The target was the ATP-dependent RNA helicase HrpB C-terminal domain-containing protein from Actinomycetota.

Target sequence: MQSVLGWDKSSQVDRLAPRSFQPPKGRPAEINYADPTVPTISVRVQHLFGVAKHPCVLDGRVPLRIQLLSPADRPIQVTADLPGFWSGSWADVRKDMAGRYPKHDWPVNPNA

Starting binder: SIEELFYELVPDASLSMLERLFFLIKYLYSEEDARRIYERALERVEERREEIRRSGEFSEEEKRRYEEFAERFRRRVERLLSQ

Co-folded model of the target and the binder:
Amino acid sequence: MQSVLGWDKSSQVDRLAPRSFQPPKGRPAEINYADPTVPTISVRVQHLFGVAKHPCVLDGRVPLRIQLLSPADRPIQVTADLPGFWSGSWADVRKDMAGRYPKHDWPVNPNA
Amino acid sequence: SIEELFYELVPDASLSMLERLFFLIKYLYSEEDARRIYERALERVEERREEIRRSGEFSEEEKRRYEEFAERFRRRVERLLSQ
């Protein structure tokens, strides 16, 4: 447990460079800062349904690089433009996911 | 400021905290200022390493772990400075 003094001094870091992103569904996704130019998360694509704005850090200034995953945690696609993914590649990804994971729900419009 | 916090935290911070701090320095400061900050941070870690090495207050395991941290930190800073 971080000390009270350490907590006070680290709170600005936590606000600007948070440790995790909370998708609407599922567990928080840890943000990987190993490459300081491109903070990255890995998230199952179905856990991002309903997310219309691309997640960012540094008070909205730096977009997260998202490694989109299947329900089996296999890589699908990388995006820094989630709205563009929904309006573009999602149509083809949805068909593939529906074929491979028929028990999951794969809406045509995940932000509807 | 993030610069002041960086100097305060860097000698004993986790690698995870350091990665987040490197990100903040990269985006909040000019390239010139970031280089200066990294160089000073390296000096702070080297000073702490020598303090620990000379002290009778630390176990051999603690000294070895700090040596490993300091070497990893130095390599990371050198990579950042070479860009």

Every structure and outcome here was computed, with nothing measured in a lab.

## Round 1

The binder received Glu19Leu, Phe22Tyr and Leu24Phe in helix 2. Glu19 had rested against target Tyr33 and Ala34, Phe22 had grazed Pro36, and Leu24 had met Val13, Leu16 and Ala17. The predicted effect was strongly negative. No reliable binding arrangement emerged, leaving the cause unclear and the starting design as the reference.

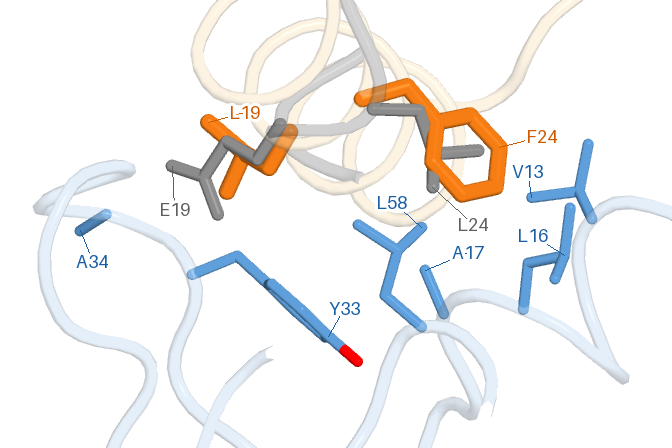
Leu24Phe and Glu19Leu near target Leu16 and Tyr33, with old side chains gray, new ones orange and target residues blue. Dashes in these pictures mark polar contacts in a single prediction; the discussion ignores those that don't recur across predictions.

## Round 2

Leu5Ile and Leu9Val in helix 1 accompanied Glu19Gln. Binder Leu5 had touched target Lys9, Leu9 had no steady partner, and Glu19 lay against Tyr33 and Ala34. The calculation favored this trio, which became the reference. Ile5 additionally reached target Val13, while Gln19 kept the same partners and Val9 had none. The extra hydrophobic packing may have helped, though no mutation was tested alone.

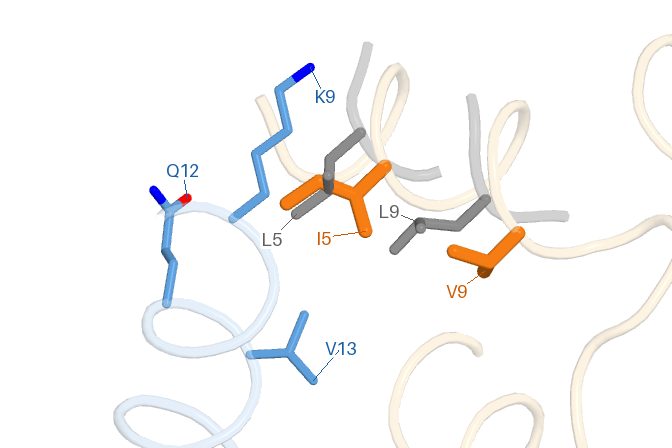
Leu5Ile and Leu9Val near target Lys9, Gln12 and Val13.

## Round 3

Met17Ile and Ile25Val changed helix 2 positions with little or no target contact, while Arg76Met replaced a helix 4 residue hydrogen-bonded to target Ala34's backbone. The predicted effect was negative. Met76 made no steady contact, and the lost bond may have outweighed new packing by binder Leu21 and Phe22.

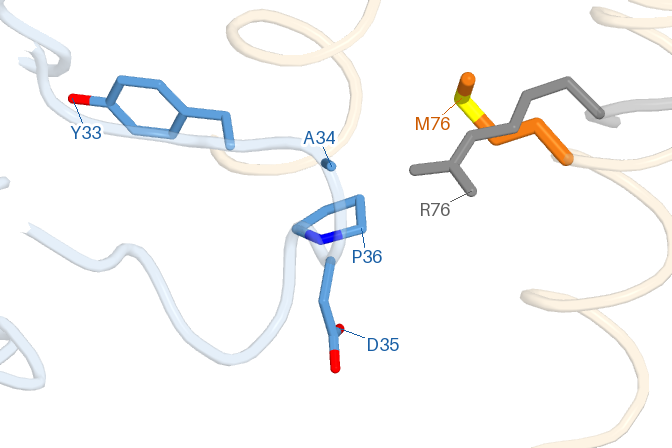
Arg76Met near target Ala34 and Pro36.

## Round 4

Next came Leu21Ile, Phe22His and Phe23Gly in helix 2. Leu21 and Phe22 had only skimmed the target, whereas Phe23 sat among its Ala17, Tyr33, Pro36, Pro39, Val57, Leu58 and Val62. The calculation strongly disfavored the set. Gly23 merely brushed Tyr33 and the binder shifted, probably because glycine left this hydrophobic pocket empty.

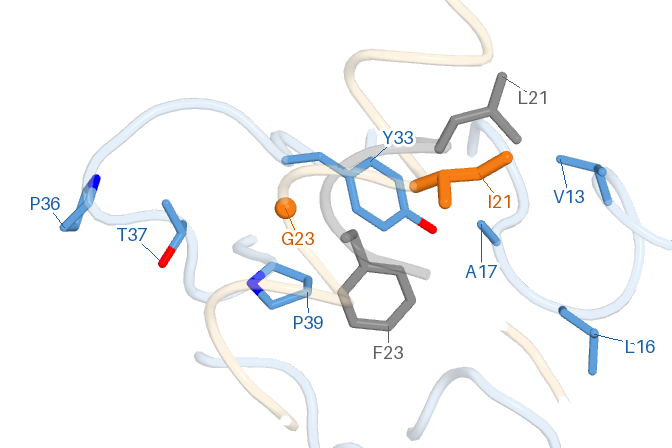
Phe23Gly and Leu21Ile near target Val13, Tyr33 and Pro39.

## Round 5

Leu21Met, Phe23Asp and Arg76Tyr altered residues that had respectively grazed target Val13, filled the pocket and bonded to Ala34. The predicted effect was sharply negative, and the binder could not be placed reliably. The cost of burying a charged aspartate was one plausible cause.

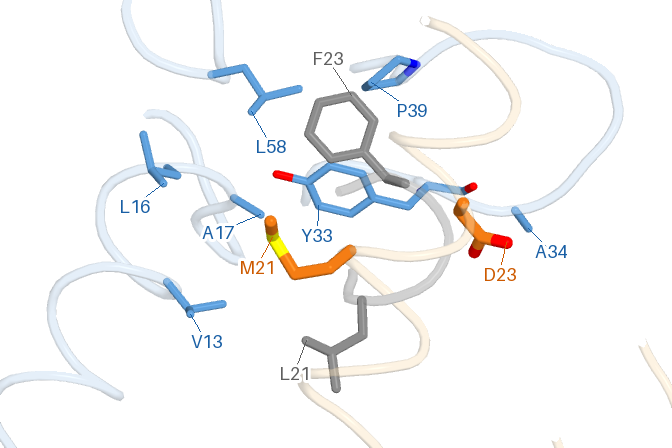
Phe23Asp and Leu21Met near target Val13, Tyr33 and Leu58.

## Round 6

Gln19Glu restored the glutamate beside target Tyr33, alongside Tyr27Met in helix 2 and Tyr38Phe off the interface. Tyr27 had contacted target Thr37, Leu58 and Val62, with hydrogen bonds to Thr37's backbone and Arg61. The predicted effect was neutral, so the reference stayed. Met27 lost the bonds but preserved the packing, suggesting that packing mattered more here.

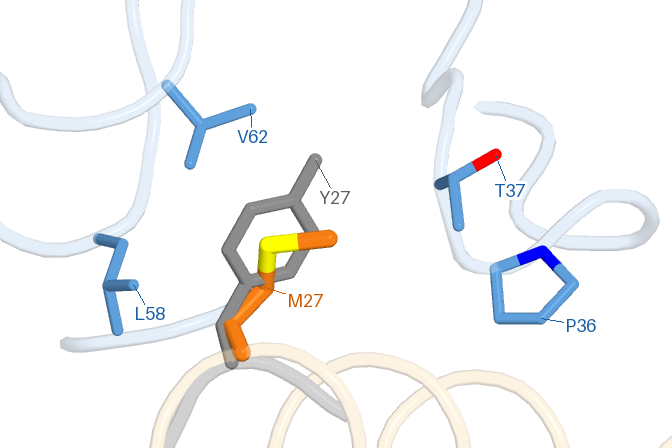
Tyr27Met near target Thr37, Leu58 and Val62.

## Round 7

Leu15Trp and Lys26Asn in helix 2 joined Ala41Gly in helix 3. Only Lys26 had steadily touched the target, at Thr37. The predicted effect was positive, and all three were carried forward as the new reference. Asn26 just brushed target Pro36 and Thr37, and the other two stayed off the interface, so the contacts did not explain the gain.

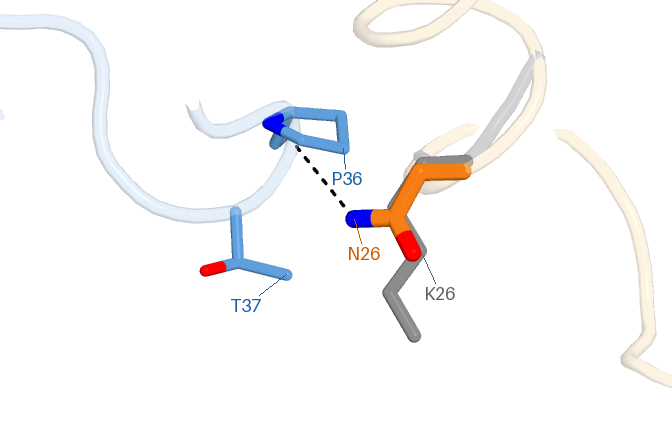
Lys26Asn near target Pro36 and Thr37.

## Round 8

Glu47Ala and Arg49Met in helix 3, with Phe69His in helix 4, replaced residues lacking steady target contacts. The calculation was essentially indifferent, and the reference stood. The replacements also stayed clear of the target, which probably explained the tolerance.

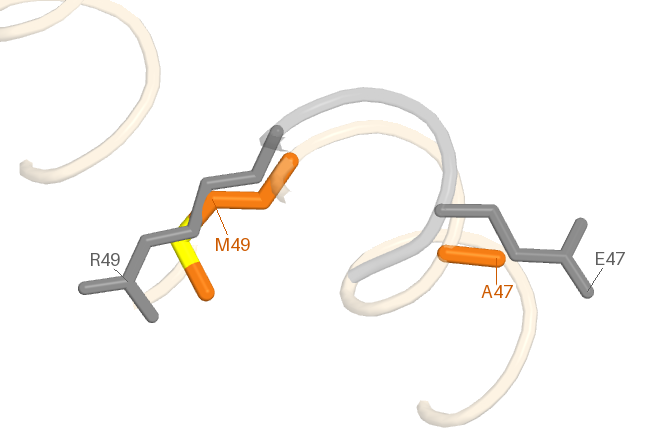
Glu47Ala and Arg49Met, with no target residue close enough to draw.

## Round 9

Val9Arg, Phe22Asp and Leu24Asn made three hydrophobic positions polar. Val9 had by now reached target Leu5, Phe22 skimmed Pro36, and Leu24 covered Leu16 and Ala17. The combination was disfavored by the calculation. Arg9 hydrogen-bonded to target Ser10 and Asp22 met Pro36, but Asn24 made only glancing contacts and binder Arg76 lost its bond. Those losses likely outweighed the gains.

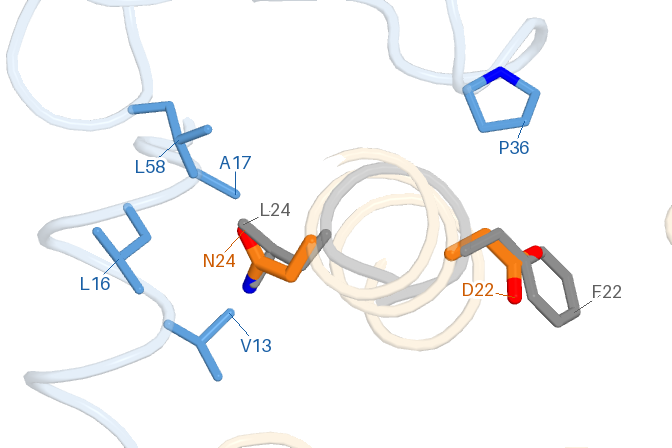
Leu24Asn and Phe22Asp near target Leu16, Ala17 and Pro36.

## Round 10

This round combined Ile5Leu, Phe23Ile and Leu24Phe. Ile5 had spanned target Leu5, Lys9 and Val13, Phe23 had occupied the pocket, and Leu24 had covered Leu16 and Ala17. A large negative effect was predicted. Although Phe24 added target Leu58, Ile23 reached only the pocket's two prolines, and position 5 kept only Lys9. An underfilled pocket probably contributed.

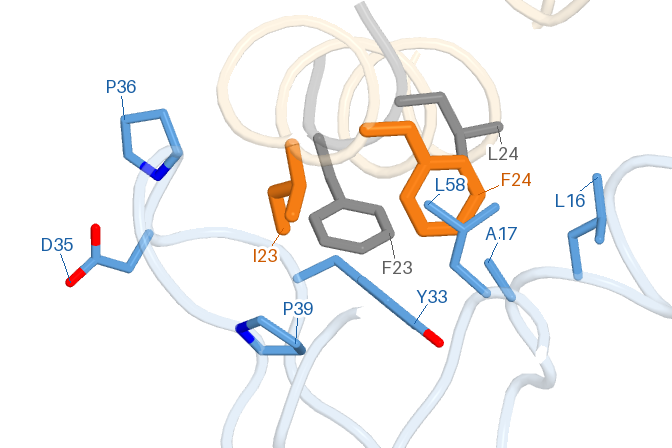
Phe23Ile and Leu24Phe near target Pro36, Pro39 and Leu58.

## Round 11

Val9Ile, Gln19Met and Phe23Leu changed the residues facing target Leu5, the Tyr33–Ala34 pair and the pocket, respectively. The calculation heavily disfavored them. Ile9 lost its partner, Met19 kept only Tyr33, and Leu23 no longer reached Ala17, Val57, Leu58 or Val62. Being hydrophobic was apparently not enough without the ring's reach.

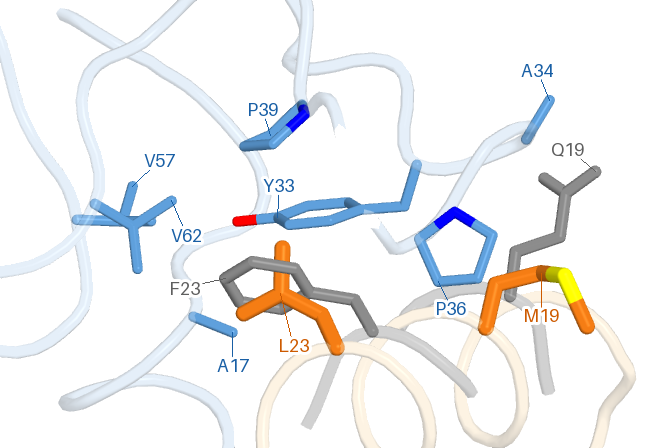
Phe23Leu and Gln19Met near target Tyr33, Ala34 and Pro39.

## Round 12

Gln19Arg, Arg20Lys and Leu21Phe ran consecutively along helix 2. Arg20 had formed a salt bridge with target Asp14 and a hydrogen bond to Ala17's backbone, while its neighbors lay by Tyr33 and Val13. Little change was predicted, and the reference remained. Lys20 preserved both interactions, suggesting that either positive side chain could serve. Phe21 settled against target Val13 as binder Ile5 left it.

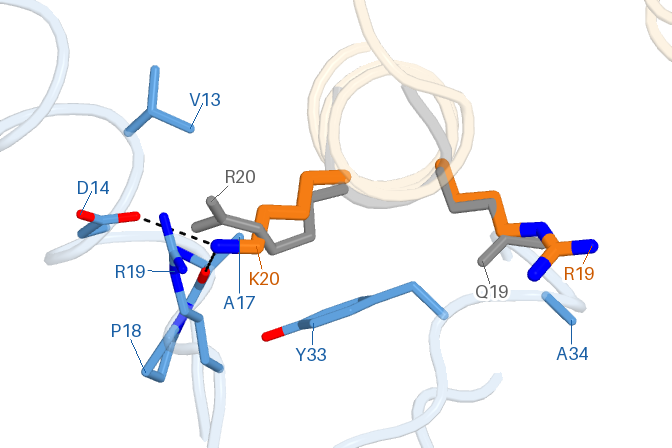
Arg20Lys and Gln19Arg near target Asp14, Ala17 and Tyr33.

## Round 13

Ile2Leu and Glu8Pro in helix 1 came with Phe23Tyr in the pocket. Ile2 had grazed target Val13 and Leu16, and Glu8 had formed a salt bridge with Lys9. The predicted effect was strongly negative. Both helix 1 positions lost contact, while Tyr23 bonded to target Leu16's backbone but lost Leu58 and Val62. The added hydroxyl, the missing bridge or proline's strain on the helix could each have contributed.

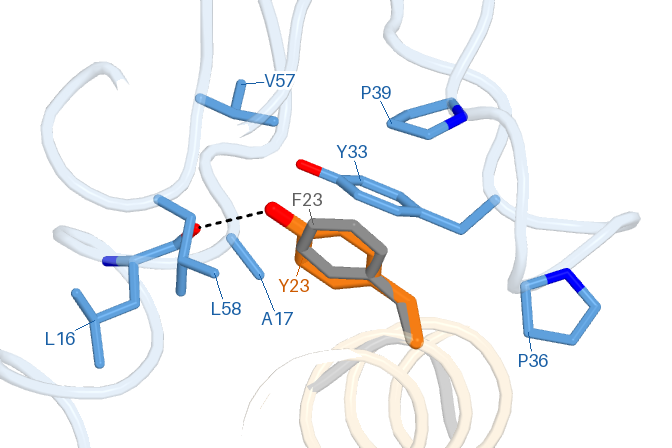
Phe23Tyr near target Leu16, Tyr33 and Leu58.

## Round 14

Ile5Leu and Leu21Phe, both at positions by target Val13, accompanied Phe23Trp in the pocket. This set was strongly disfavored by the calculation. Trp23 retained every pocket partner except Pro36, but binder Tyr27 and Arg76 lost their hydrogen bonds to the target backbone. The larger ring may have pushed the binder away from that loop.

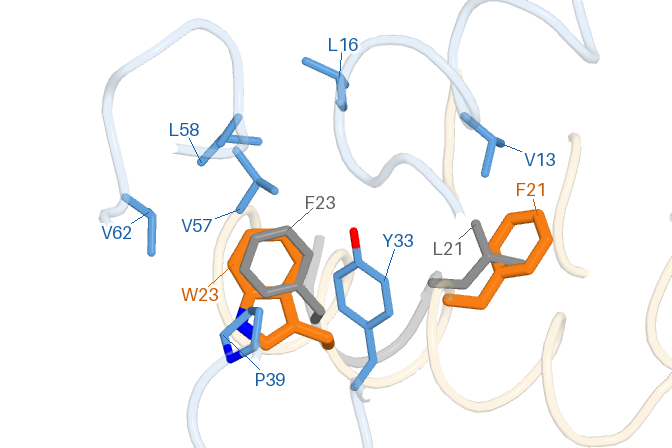
Phe23Trp and Leu21Phe near target Val13, Tyr33 and Val62.

## Round 15

Tyr27Ile was combined with Arg49Met and Val77Ile, both off the interface. Tyr27 had bonded to target Thr37 and lain against it, Leu58 and Val62. The predicted effect was negative. Ile27 kept only Leu58. Since methionine had been tolerated here, the shorter, branched isoleucine probably lacked reach.

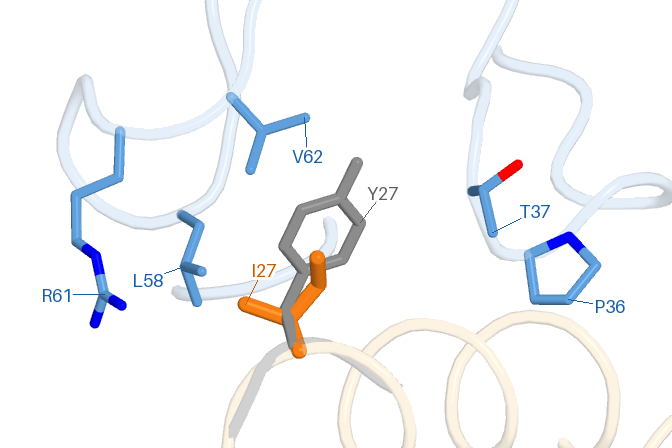
Tyr27Ile near target Thr37, Leu58 and Val62.

## Round 16

The mutations were Leu24Asn, Leu28Tyr and Arg76Thr. Leu24 had covered target Leu16 and Ala17, Leu28 had met Leu58 one helical turn later, and Arg76 had bonded to Ala34. The calculation disfavored them by a wide margin. Asn24 retained only Leu16, and the other two had no steady partners, so several losses probably added up.

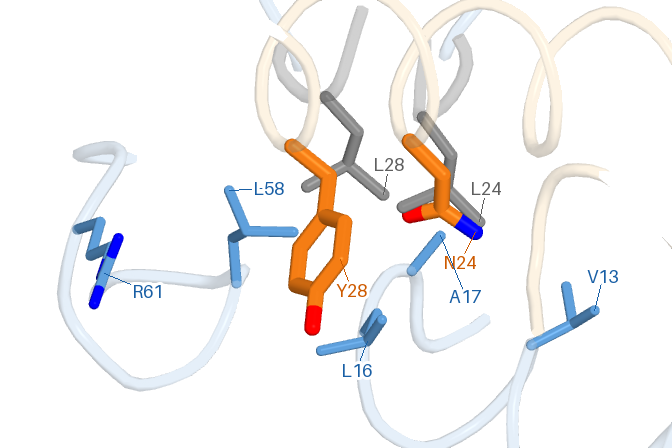
Leu24Asn and Leu28Tyr near target Leu16, Ala17 and Leu58.

## Round 17

Met17Tyr, Arg20Trp and Phe23Met replaced a light contact with target Leu5 and Val13, the salt bridge to Asp14, and the ring in the pocket. The predicted effect was severely negative, with no dependable model of the complex. Losing both the charge and the ring's fit was a plausible cause.

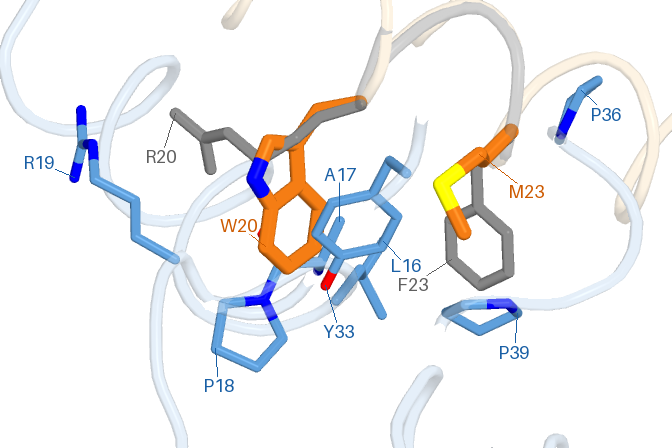
Arg20Trp and Phe23Met overlaid on the reference's pose, near target Ala17, Arg19 and Tyr33.

## Round 18

Gln19Asn, Arg20Ser and Leu24Trp changed residues whose target partners included Tyr33, Asp14 and Leu16, respectively. The calculation strongly disfavored the result and found no convincing placement. Serine could not form the salt bridge, and tryptophan may have crowded the interface.

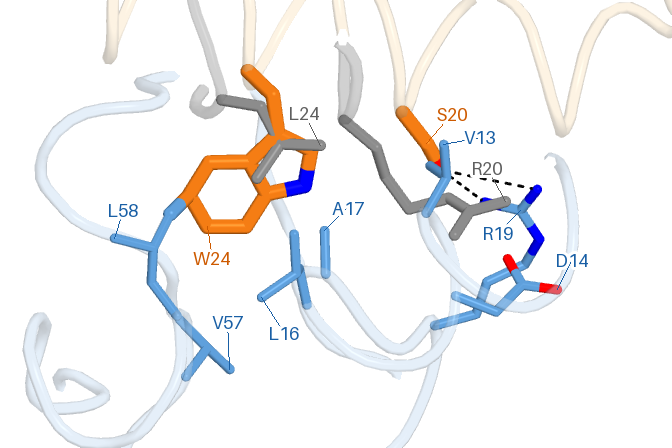
Leu24Trp and Arg20Ser near target Asp14, Leu16 and Ala17.

## Round 19

Ala13Gly, in a loop off the interface, joined Phe23Gln in the pocket and Arg76Lys at the bond to target Ala34. A large negative effect was predicted. Gln23 hydrogen-bonded to target Pro36's backbone but touched only that residue and Tyr33, while Lys76 lost contact. The new bond apparently could not replace the lost interactions.

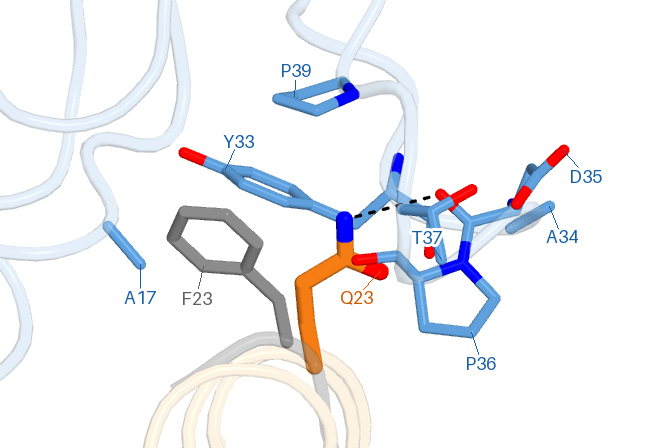
Phe23Gln near target Tyr33, Pro36 and Pro39.

## The final design

The best design came from round 7 and was strongly favored by the calculation over the start. It carried Leu5Ile, Leu9Val, Leu15Trp, Glu19Gln, Lys26Asn and Ala41Gly.

Final binder: SIEEIFYEVVPDASWSMLQRLFFLINYLYSEEDARRIYERGLERVEERREEIRRSGEFSEEEKRRYEEFAERFRRRVERLLSQ

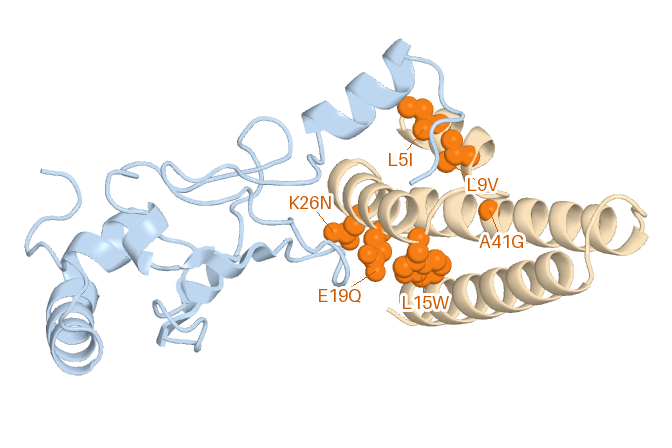
The final complex, with the target pale blue, the binder pale orange and side chains that differ from the start as orange spheres.

The predictions favored an interface centered on binder Phe23, in the hydrophobic pocket lined by target Tyr33, Pro39, Leu58 and their neighbors. Every replacement, whether smaller, larger or more polar, was strongly disfavored, though always alongside other mutations.

Around that ring, they favored arginine or lysine at binder position 20 opposite target Asp14, leucine at 24 against Leu16 and Ala17, and a long side chain at 27, tyrosine or methionine, spanning Thr37, Leu58 and Val62. Position 19 accepted glutamine, glutamate or arginine. At the edges, the favored designs kept binder Ile5 on target Val13, Glu8 paired with Lys9, Leu28 on Leu58 and Arg76 bonded to Ala34's backbone.

By these predictions, the changes to avoid were replacing Phe23 or Arg76, removing the charge at 20, putting a polar or bulky aromatic residue at 24, and shortening the reach of 27.